Researcher: The target is UPF0235 protein Smar_0527 from Thermoprotei: MSENNEVINKILKILQESKDGVIIPIYVKPNSDRDALVLEGDELVFYTTEIPEKGRANAALIRFLSKKVGLPHSKIDIIYGARTRSKKILVRDIDTEKLAEKLTEIISSQ
The starting nanobody, numbered sequentially along its chain, is: QVQLVESGGGLVQAGGSLRLSCAASGSRFRYYEVGWYRQAPGKQRELVAAIDYFENTEYADSVKGRFTLSRDNAKNTVYLQMNSLKPEDTAVYYCNVLSYGEYWGQGTQVTVSS

Here is the predicted structure of the unmutated complex.
Amino acid sequence: MSENNEVINKILKILQESKDGVIIPIYVKPNSDRDALVLEGDELVFYTTEIPEKGRANAALIRFLSKKVGLPHSKIDIIYGARTRSKKILVRDIDTEKLAEKLTEIISSQ
Amino acid sequence: QVQLVESGGGLVQAGGSLRLSCAASGSRFRYYEVGWYRQAPGKQRELVAAIDYFENTEYADSVKGRFTLSRDNAKNTVYLQMNSLKPEDTAVYYCNVLSYGEYWGQGTQVTVSS
């Protein structure tokens, strides 16, 4: 319970509010042994089994967030860093606190 | 699915200018990081310029100072202003969304004569 409060507070500091939705800065590590979202220090890191070519890791990230947050793909877009590991993801139709709760649940359940 | 249509290519003399347009359908275009690529015969397709959601721009060294990328989200369009054109700029130019890798349109031909 106190660990989840610490996790959600870190996530709230990571998330960025914008006029169009909530922005998630995420670092992506492809070629991993599983798909997982992890809080490493003060960074959100997405591990994926996909290779870093032809948008495959990007697609895996969007699919993962869509499934786990419970929003359709059309509400989740990579707005920065499409060709790099450091990315920013825009998530629409969800407020910052609710998204932070969802991300905390994802991290805790893995 | 985003449909992208390139236009504005043509034949121009060296030192001239062209403005390319990348028009999209769909309300999500304004969120995408968009790039202009070019491919000359027998060469690999290369990224020439990119603009992100925040309107930050990046350019290949070969075009810096000559090409300017901008976006008009109200028109769902990205523009590549090409000035001081050189014969080496001759290529088919394509626009694409950087986060989705694989689909390419027909492009627009730019031919720069000496």

Modeller: Every structure and binding outcome here comes from computation, not measurement.

Researcher: Tell me if Y53F/S99I in the binder compromises binding.

Modeller: Yes, predicted binding is badly compromised. In CDR2, F53 still rests on target I79 but lacks the hydroxyl that hydrogen-bonds to target D20. In CDR3, I99 gains contact with target I78 and A82 but gives up the backbone hydrogen bond to target N58. The added nonpolar contact apparently cannot repay those polar losses.

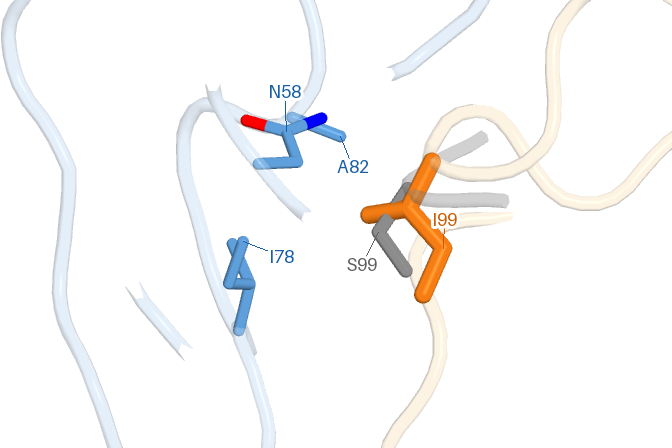
Binder change S99I near target N58, I78 and A82, with the old side chain gray, the new one orange and target residues blue. The close-ups each come from a single predicted structure, whose polar contacts are dashed; some don't hold up in repeat predictions, and the text doesn't count them.

Researcher: In the model, does R30T/Y32R/S99W tighten or loosen the complex?

Modeller: It loosens the modelled complex. In CDR1, R32 gains a salt bridge to target D77, but T30 loses the one to target D20. W99 lies against target N58, I62 and I78 without the backbone bond to N58, and binder R28 loses its bond to the target's S74 backbone. The starting design remains the parent sequence.

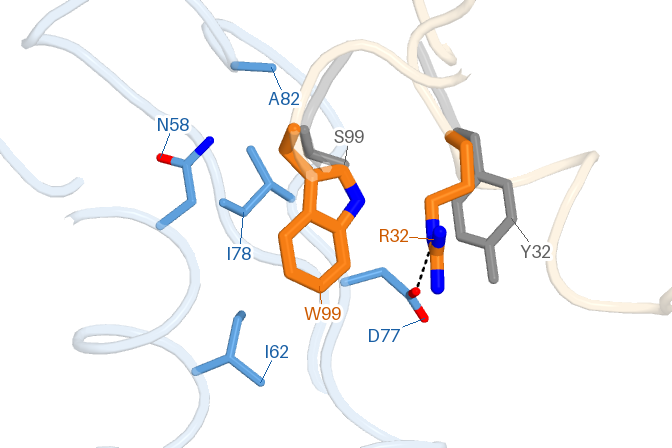
S99W and Y32R with target N58, I62, D77, I78 and A82.

Researcher: Before I order Y31F/Y32W/L98F, does it hurt binding?

Modeller: No, it is predicted to help, and it becomes the parent sequence. F31 keeps the tyrosine's contacts with target D20, D77, L90 and R92. Where Y32 only grazed target D77, W32 presses against it and donates a hydrogen bond, as an indole can. F98 extends the leucine's contact with target R83 to K54, G55 and A82.

Binder Y37 and N96 also gain hydrogen bonds to target R83, and binder Y100 meets target I62, though binder E33 loses its bonds to the target backbone. The larger rings at 32 and 98 plausibly fit better, but neither is tested alone.

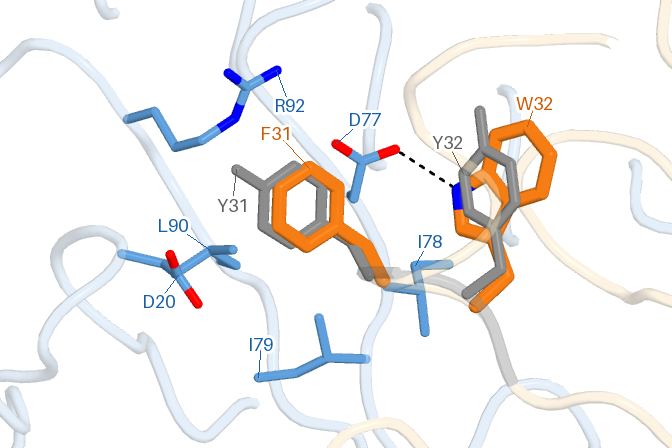
Y31F and Y32W with target D20, D77, I79, L90 and R92.

Researcher: Does R28L/S99N compromise binding?

Modeller: Yes, binding is predicted to weaken, so the parent sequence stays. N99 keeps the serine's backbone bond to target N58. In CDR1, L28 still touches target S74 but cannot form the salt bridge to target D77. That bridge seems to matter more than relief from the like charge of target R92 nearby.

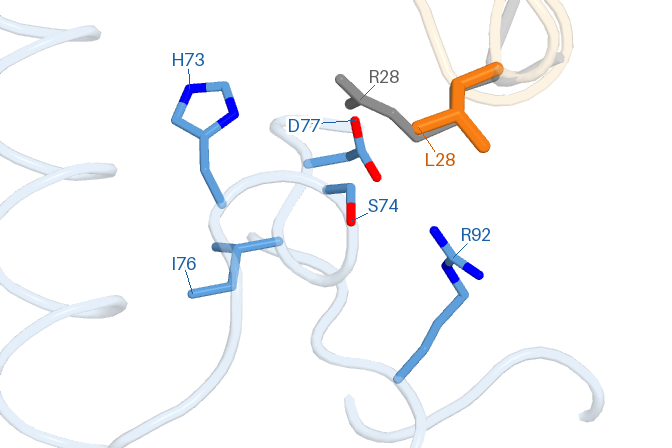
R28L with target H73, S74, I76, D77 and R92.

Researcher: Is the complex tighter or looser with R28Y/F98L?

Modeller: Much looser in the model. Y28 lies against target S74 and R92, but the D77 salt bridge is again missing. L98 retreats to touching only target R83, which loses its hydrogen bonds from binder Y37 and N96. Binder E33 regains a bond to the target's A82 backbone, evidently too little to compensate.

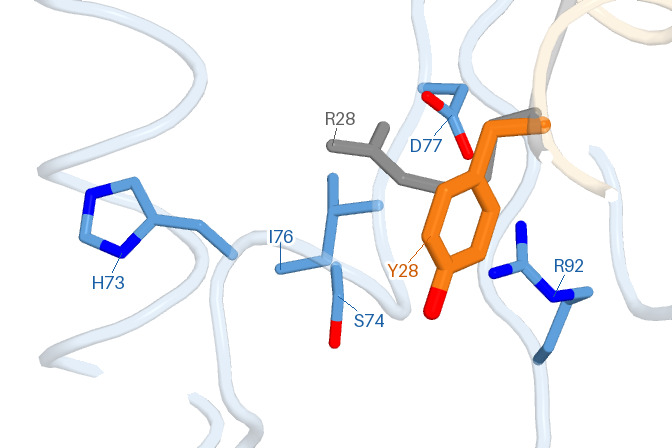
R28Y with target H73, S74, I76, D77 and R92.

Researcher: If I put Y53Q/F54W on the order sheet, should I expect binding to suffer?

Modeller: Yes, severely by prediction, and the variant has no reliable placement on the target. In the parent sequence, Y53 bonds to target D20 and rests on I79, while F54 covers target I79, Y80 and K88. Removing one ring and enlarging its neighbour may spoil that fit, but there are no trustworthy new contacts to check.

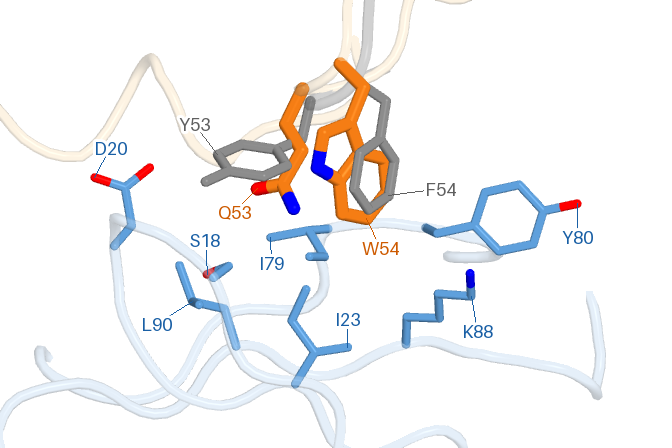
F54W and Y53Q laid onto the parent sequence's pose, with target D20, I23, I79, Y80 and K88.

Researcher: Tell me whether F31Y/Y53W/F98V compromises binding.

Modeller: It does, with a large predicted loss and an uncertain pose. Y31 is already compatible with binding in the starting design, so I suspect the other changes. W53 replaces the hydroxyl that meets target D20 with a bulkier ring system, and V98 is probably too short to span target G55, A82 and R83.

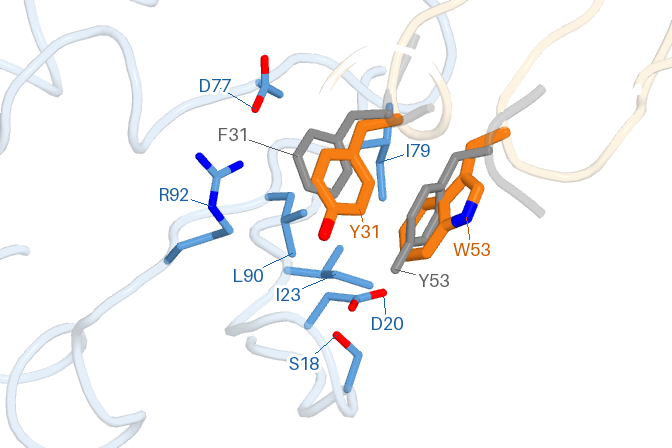
F31Y and Y53W with target D20, D77, I79, L90 and R92.

Researcher: Which way does R28Y/F54M move the modelled complex?

Modeller: It loosens it greatly, leaving no dependable binding arrangement. Tyrosine cannot supply R28's charge to target D77, and flexible methionine replaces the ring lying on target I79, Y80 and K88. Both variants carrying R28Y fare very poorly, which casts suspicion on it without clearing F54M.

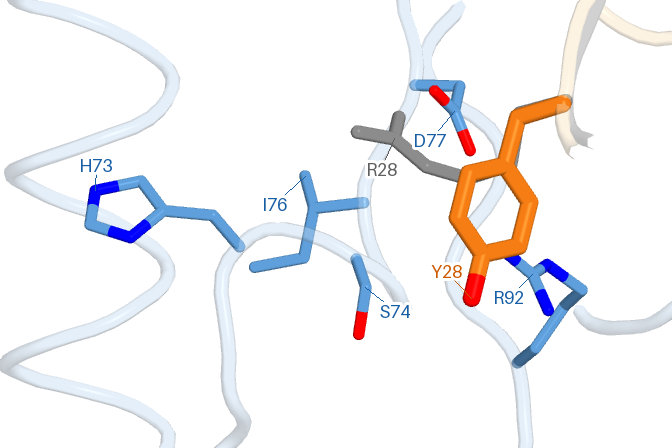
R28Y with target H73, S74, I76, D77 and R92.

Researcher: Before R30K/S99F goes on order, does it hurt binding?

Modeller: No, the prediction is essentially neutral, and the parent sequence is kept. K30 preserves the salt bridge to target D20, so either positive residue seems to serve. F99 keeps the backbone bond to target N58, though its ring finds no steady partner. Binder F31 adds contact with target I79, without evident benefit.

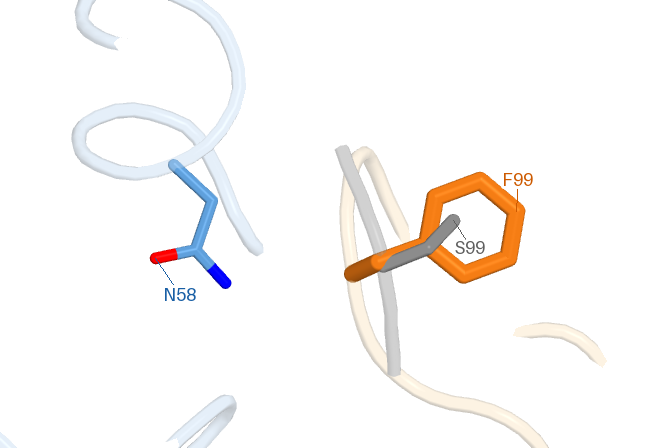
S99F with target N58.

Researcher: Is binding compromised by R30E/Y53F?

Modeller: Yes, the model has it weaker. Target D20 loses both the salt bridge from binder 30 and the hydrogen bond from binder 53. E30 carries the same charge as that aspartate and makes no lasting contact, while F53 keeps only target I79. A new contact between binder E102 and target K54 apparently falls short of replacing them.

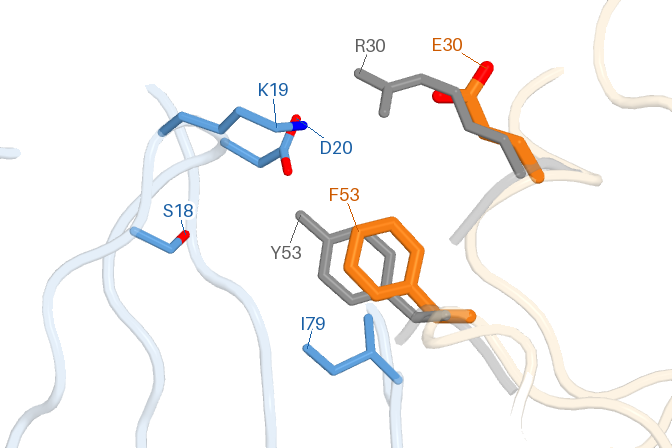
Y53F and R30E with target S18, K19, D20 and I79.

Researcher: Does F31L/W32F tighten or loosen the complex?

Modeller: The computed complex is looser. The smaller L31 holds target D77 and L90 but no longer reaches D20 or R92. F32 has no hydrogen-bond donor in its ring and only brushes target D77. Both changes thin the contact in CDR1, and this variant alone cannot apportion the loss.

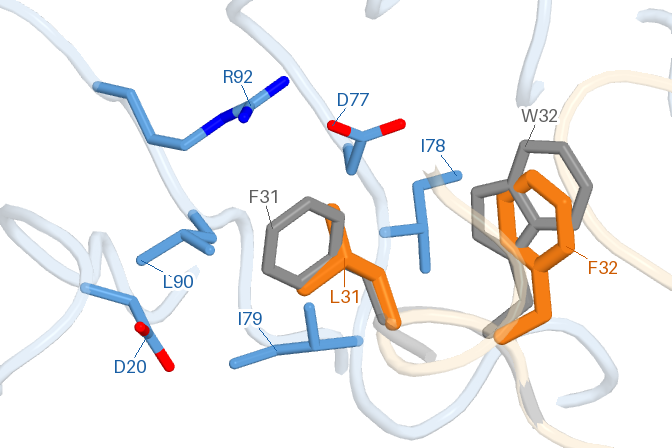
F31L and W32F with target D20, D77, L90 and R92.

Researcher: Would ordering F31D/Y53F cost me binding?

Modeller: Yes, a great deal by prediction, and the model cannot settle on a pose. D31 would put a negative charge where phenylalanine sits among target D20, D77 and L90, probably repelling the aspartates. F53 also removes the hydroxyl that bonds to target D20.

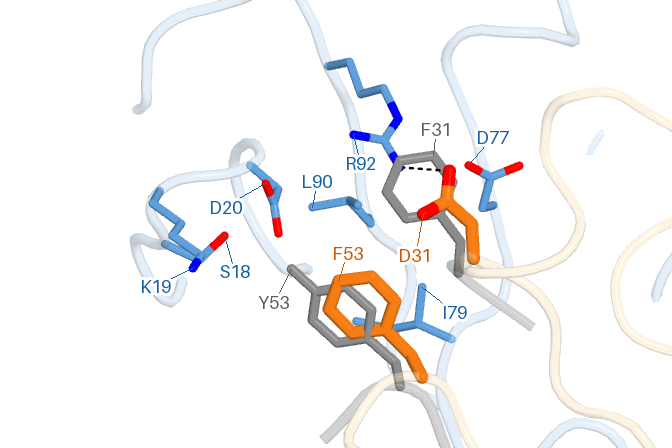
F31D and Y53F with target D20, D77, I79, L90 and R92.

Researcher: Tell me if F31L/F98M compromises binding.

Modeller: No, predicted binding is about the same, and the parent sequence stands. L31 again keeps only target D77 and L90, and M98 keeps only target R83. Binder Y37 and N96 lose their bonds to R83 and binder Y100 leaves target I62, while binder E33 regains the target's A82 backbone.

The contacts don't explain why this costs so little. The tolerance does suggest that W32F is the costly half of F31L/W32F, and that F98's extra reach is not essential.

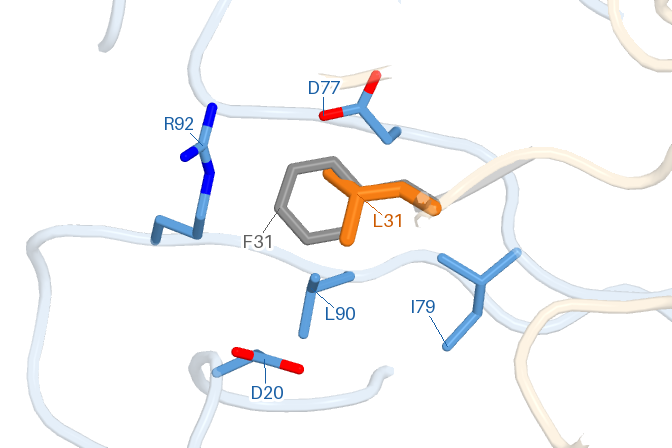
F31L with target D20, D77, I79, L90 and R92.

Researcher: In the model, is the complex tighter or looser with R28K/Y53H?

Modeller: The modelled complex is far looser. K28 retains the salt bridge to target D77 but loses the arginine's contact with target S74. H53 stays on target I79 without bonding to D20, presumably because it is shorter than tyrosine. Binder F31 picks up target I79, but keeping a charge at 28 and a ring at 53 seems insufficient.

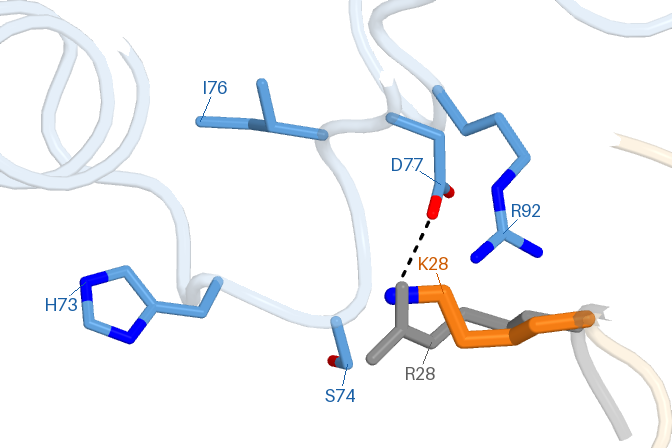
R28K with target H73, S74, I76, D77 and R92.

Researcher: Before I list S99Q/Y100V for synthesis, does it hurt binding?

Modeller: No, it helps in the prediction, and it is the new parent sequence. Q99 keeps the backbone bond to target N58, and also rests against target I78 and hydrogen-bonds to its backbone. A long side chain ending in an amide plausibly suits this exposed strand edge, which N99 does not engage. V100 trades target I62 for N58 while staying on A59.

Binder R28 gains a bond to the target's H73 backbone, and binder E33 engages target Y80 and G81, while binder Y37 lets go of target R83. The two changes share the credit.

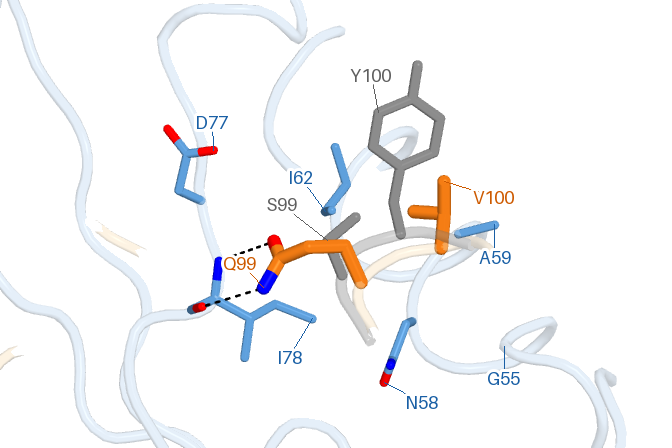
Y100V and S99Q with target N58, A59, I62 and I78.

Researcher: Does F54E/G101Q compromise binding?

Modeller: It doesn't; predicted binding strengthens, and this becomes the parent sequence. E54 exchanges the ring's contacts with target I23, I79 and K88 for a salt bridge to K88. Binder Y53 adds a hydrogen bond to target S18, and binder R28 adds one to the target's I76 backbone. Like the glycine, Q101 has no stable target contact, so the charge pairing is the likelier cause, although Q101 could influence the loop's shape.

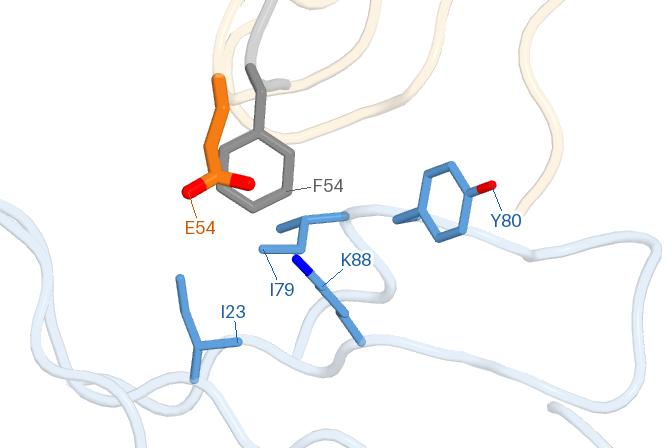
F54E with target I23, I79, Y80 and K88.

Researcher: Does Y53M/N96Q tighten the complex or loosen it?

Modeller: It loosens the predicted complex considerably. M53 still touches target D20 and I79, but loses L90 and the hydrogen bonds to S18 and D20. The longer Q96 only skims target R83, to which the asparagine bonds. Binder E54 also loses its bridge to target K88, suggesting that Y53 helps position its neighbour.

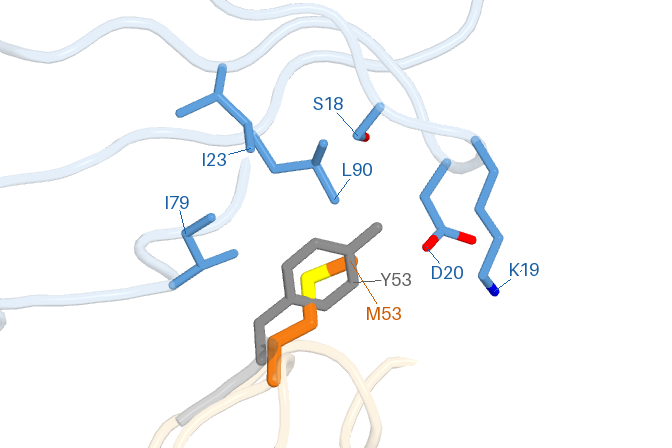
Y53M with target S18, D20, I79 and L90.

Researcher: Before I order F31M/W32H/E33W, tell me: does it hurt binding?

Modeller: Yes, predicted binding suffers heavily, and no pose is credible. In the parent sequence, F31 and W32 both lie against target D77, and E33 bonds to the backbone of target G81 and A82. The variant shrinks the first two side chains and puts a bulky indole in place of that carboxylate. Any of these could be responsible.

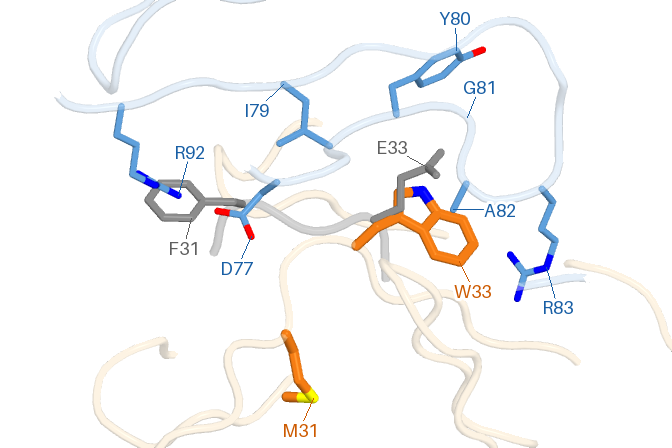
E33W and F31M with target D77, Y80, G81, A82 and R83.

Researcher: Which design is best overall?

Modeller: The one carrying Y31F/Y32W/F54E/L98F/S99Q/Y100V/G101Q, whose interface is confidently modelled and whose predicted binding is far better than the start's: QVQLVESGGGLVQAGGSLRLSCAASGSRFRFWEVGWYRQAPGKQRELVAAIDYEENTEYADSVKGRFTLSRDNAKNTVYLQMNSLKPEDTAVYYCNVFQVQEYWGQGTQVTVSS

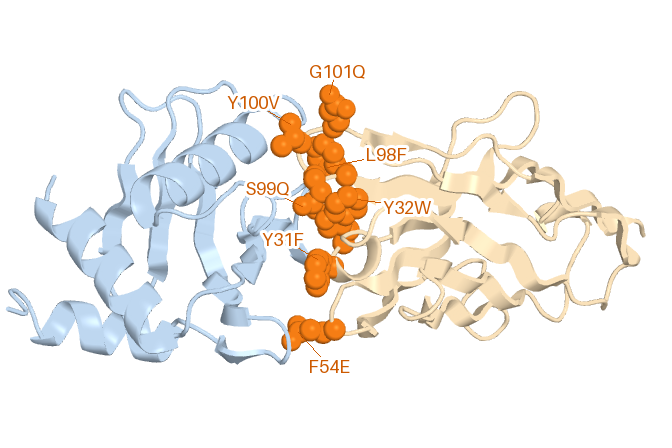
The whole final complex, with the target pale blue, the binder pale orange and side chains that differ from the start as orange spheres.

Researcher: What does this target want from a binder?

Modeller: The predictions favor positive charges and hydrogen-bond donors around target D20 and D77. At D77, that means binder R28, which also bonds to the nearby target backbone, and W32. At D20, it means arginine or lysine at binder 30 and tyrosine at 53. Between them, binder 31 suits a nonpolar side chain against target L90, with phenylalanine retained and leucine tolerable.

Further along, they favor binder E54 opposite target K88, E33 at the target's G81 and A82 backbone, and N96 beside target R83. In CDR3, phenylalanine or methionine at 98 lies on target R83, Q99 links target N58 and I78, and V100 sits on target A59.

They disfavor acidic residues at binder 30 or 31, giving up W32's hydrogen bond, and trading polar bonds for bulk alone. Every variant replacing binder R28 or Y53 is predicted to bind less well, though always alongside other changes, so those are the residues to disturb least.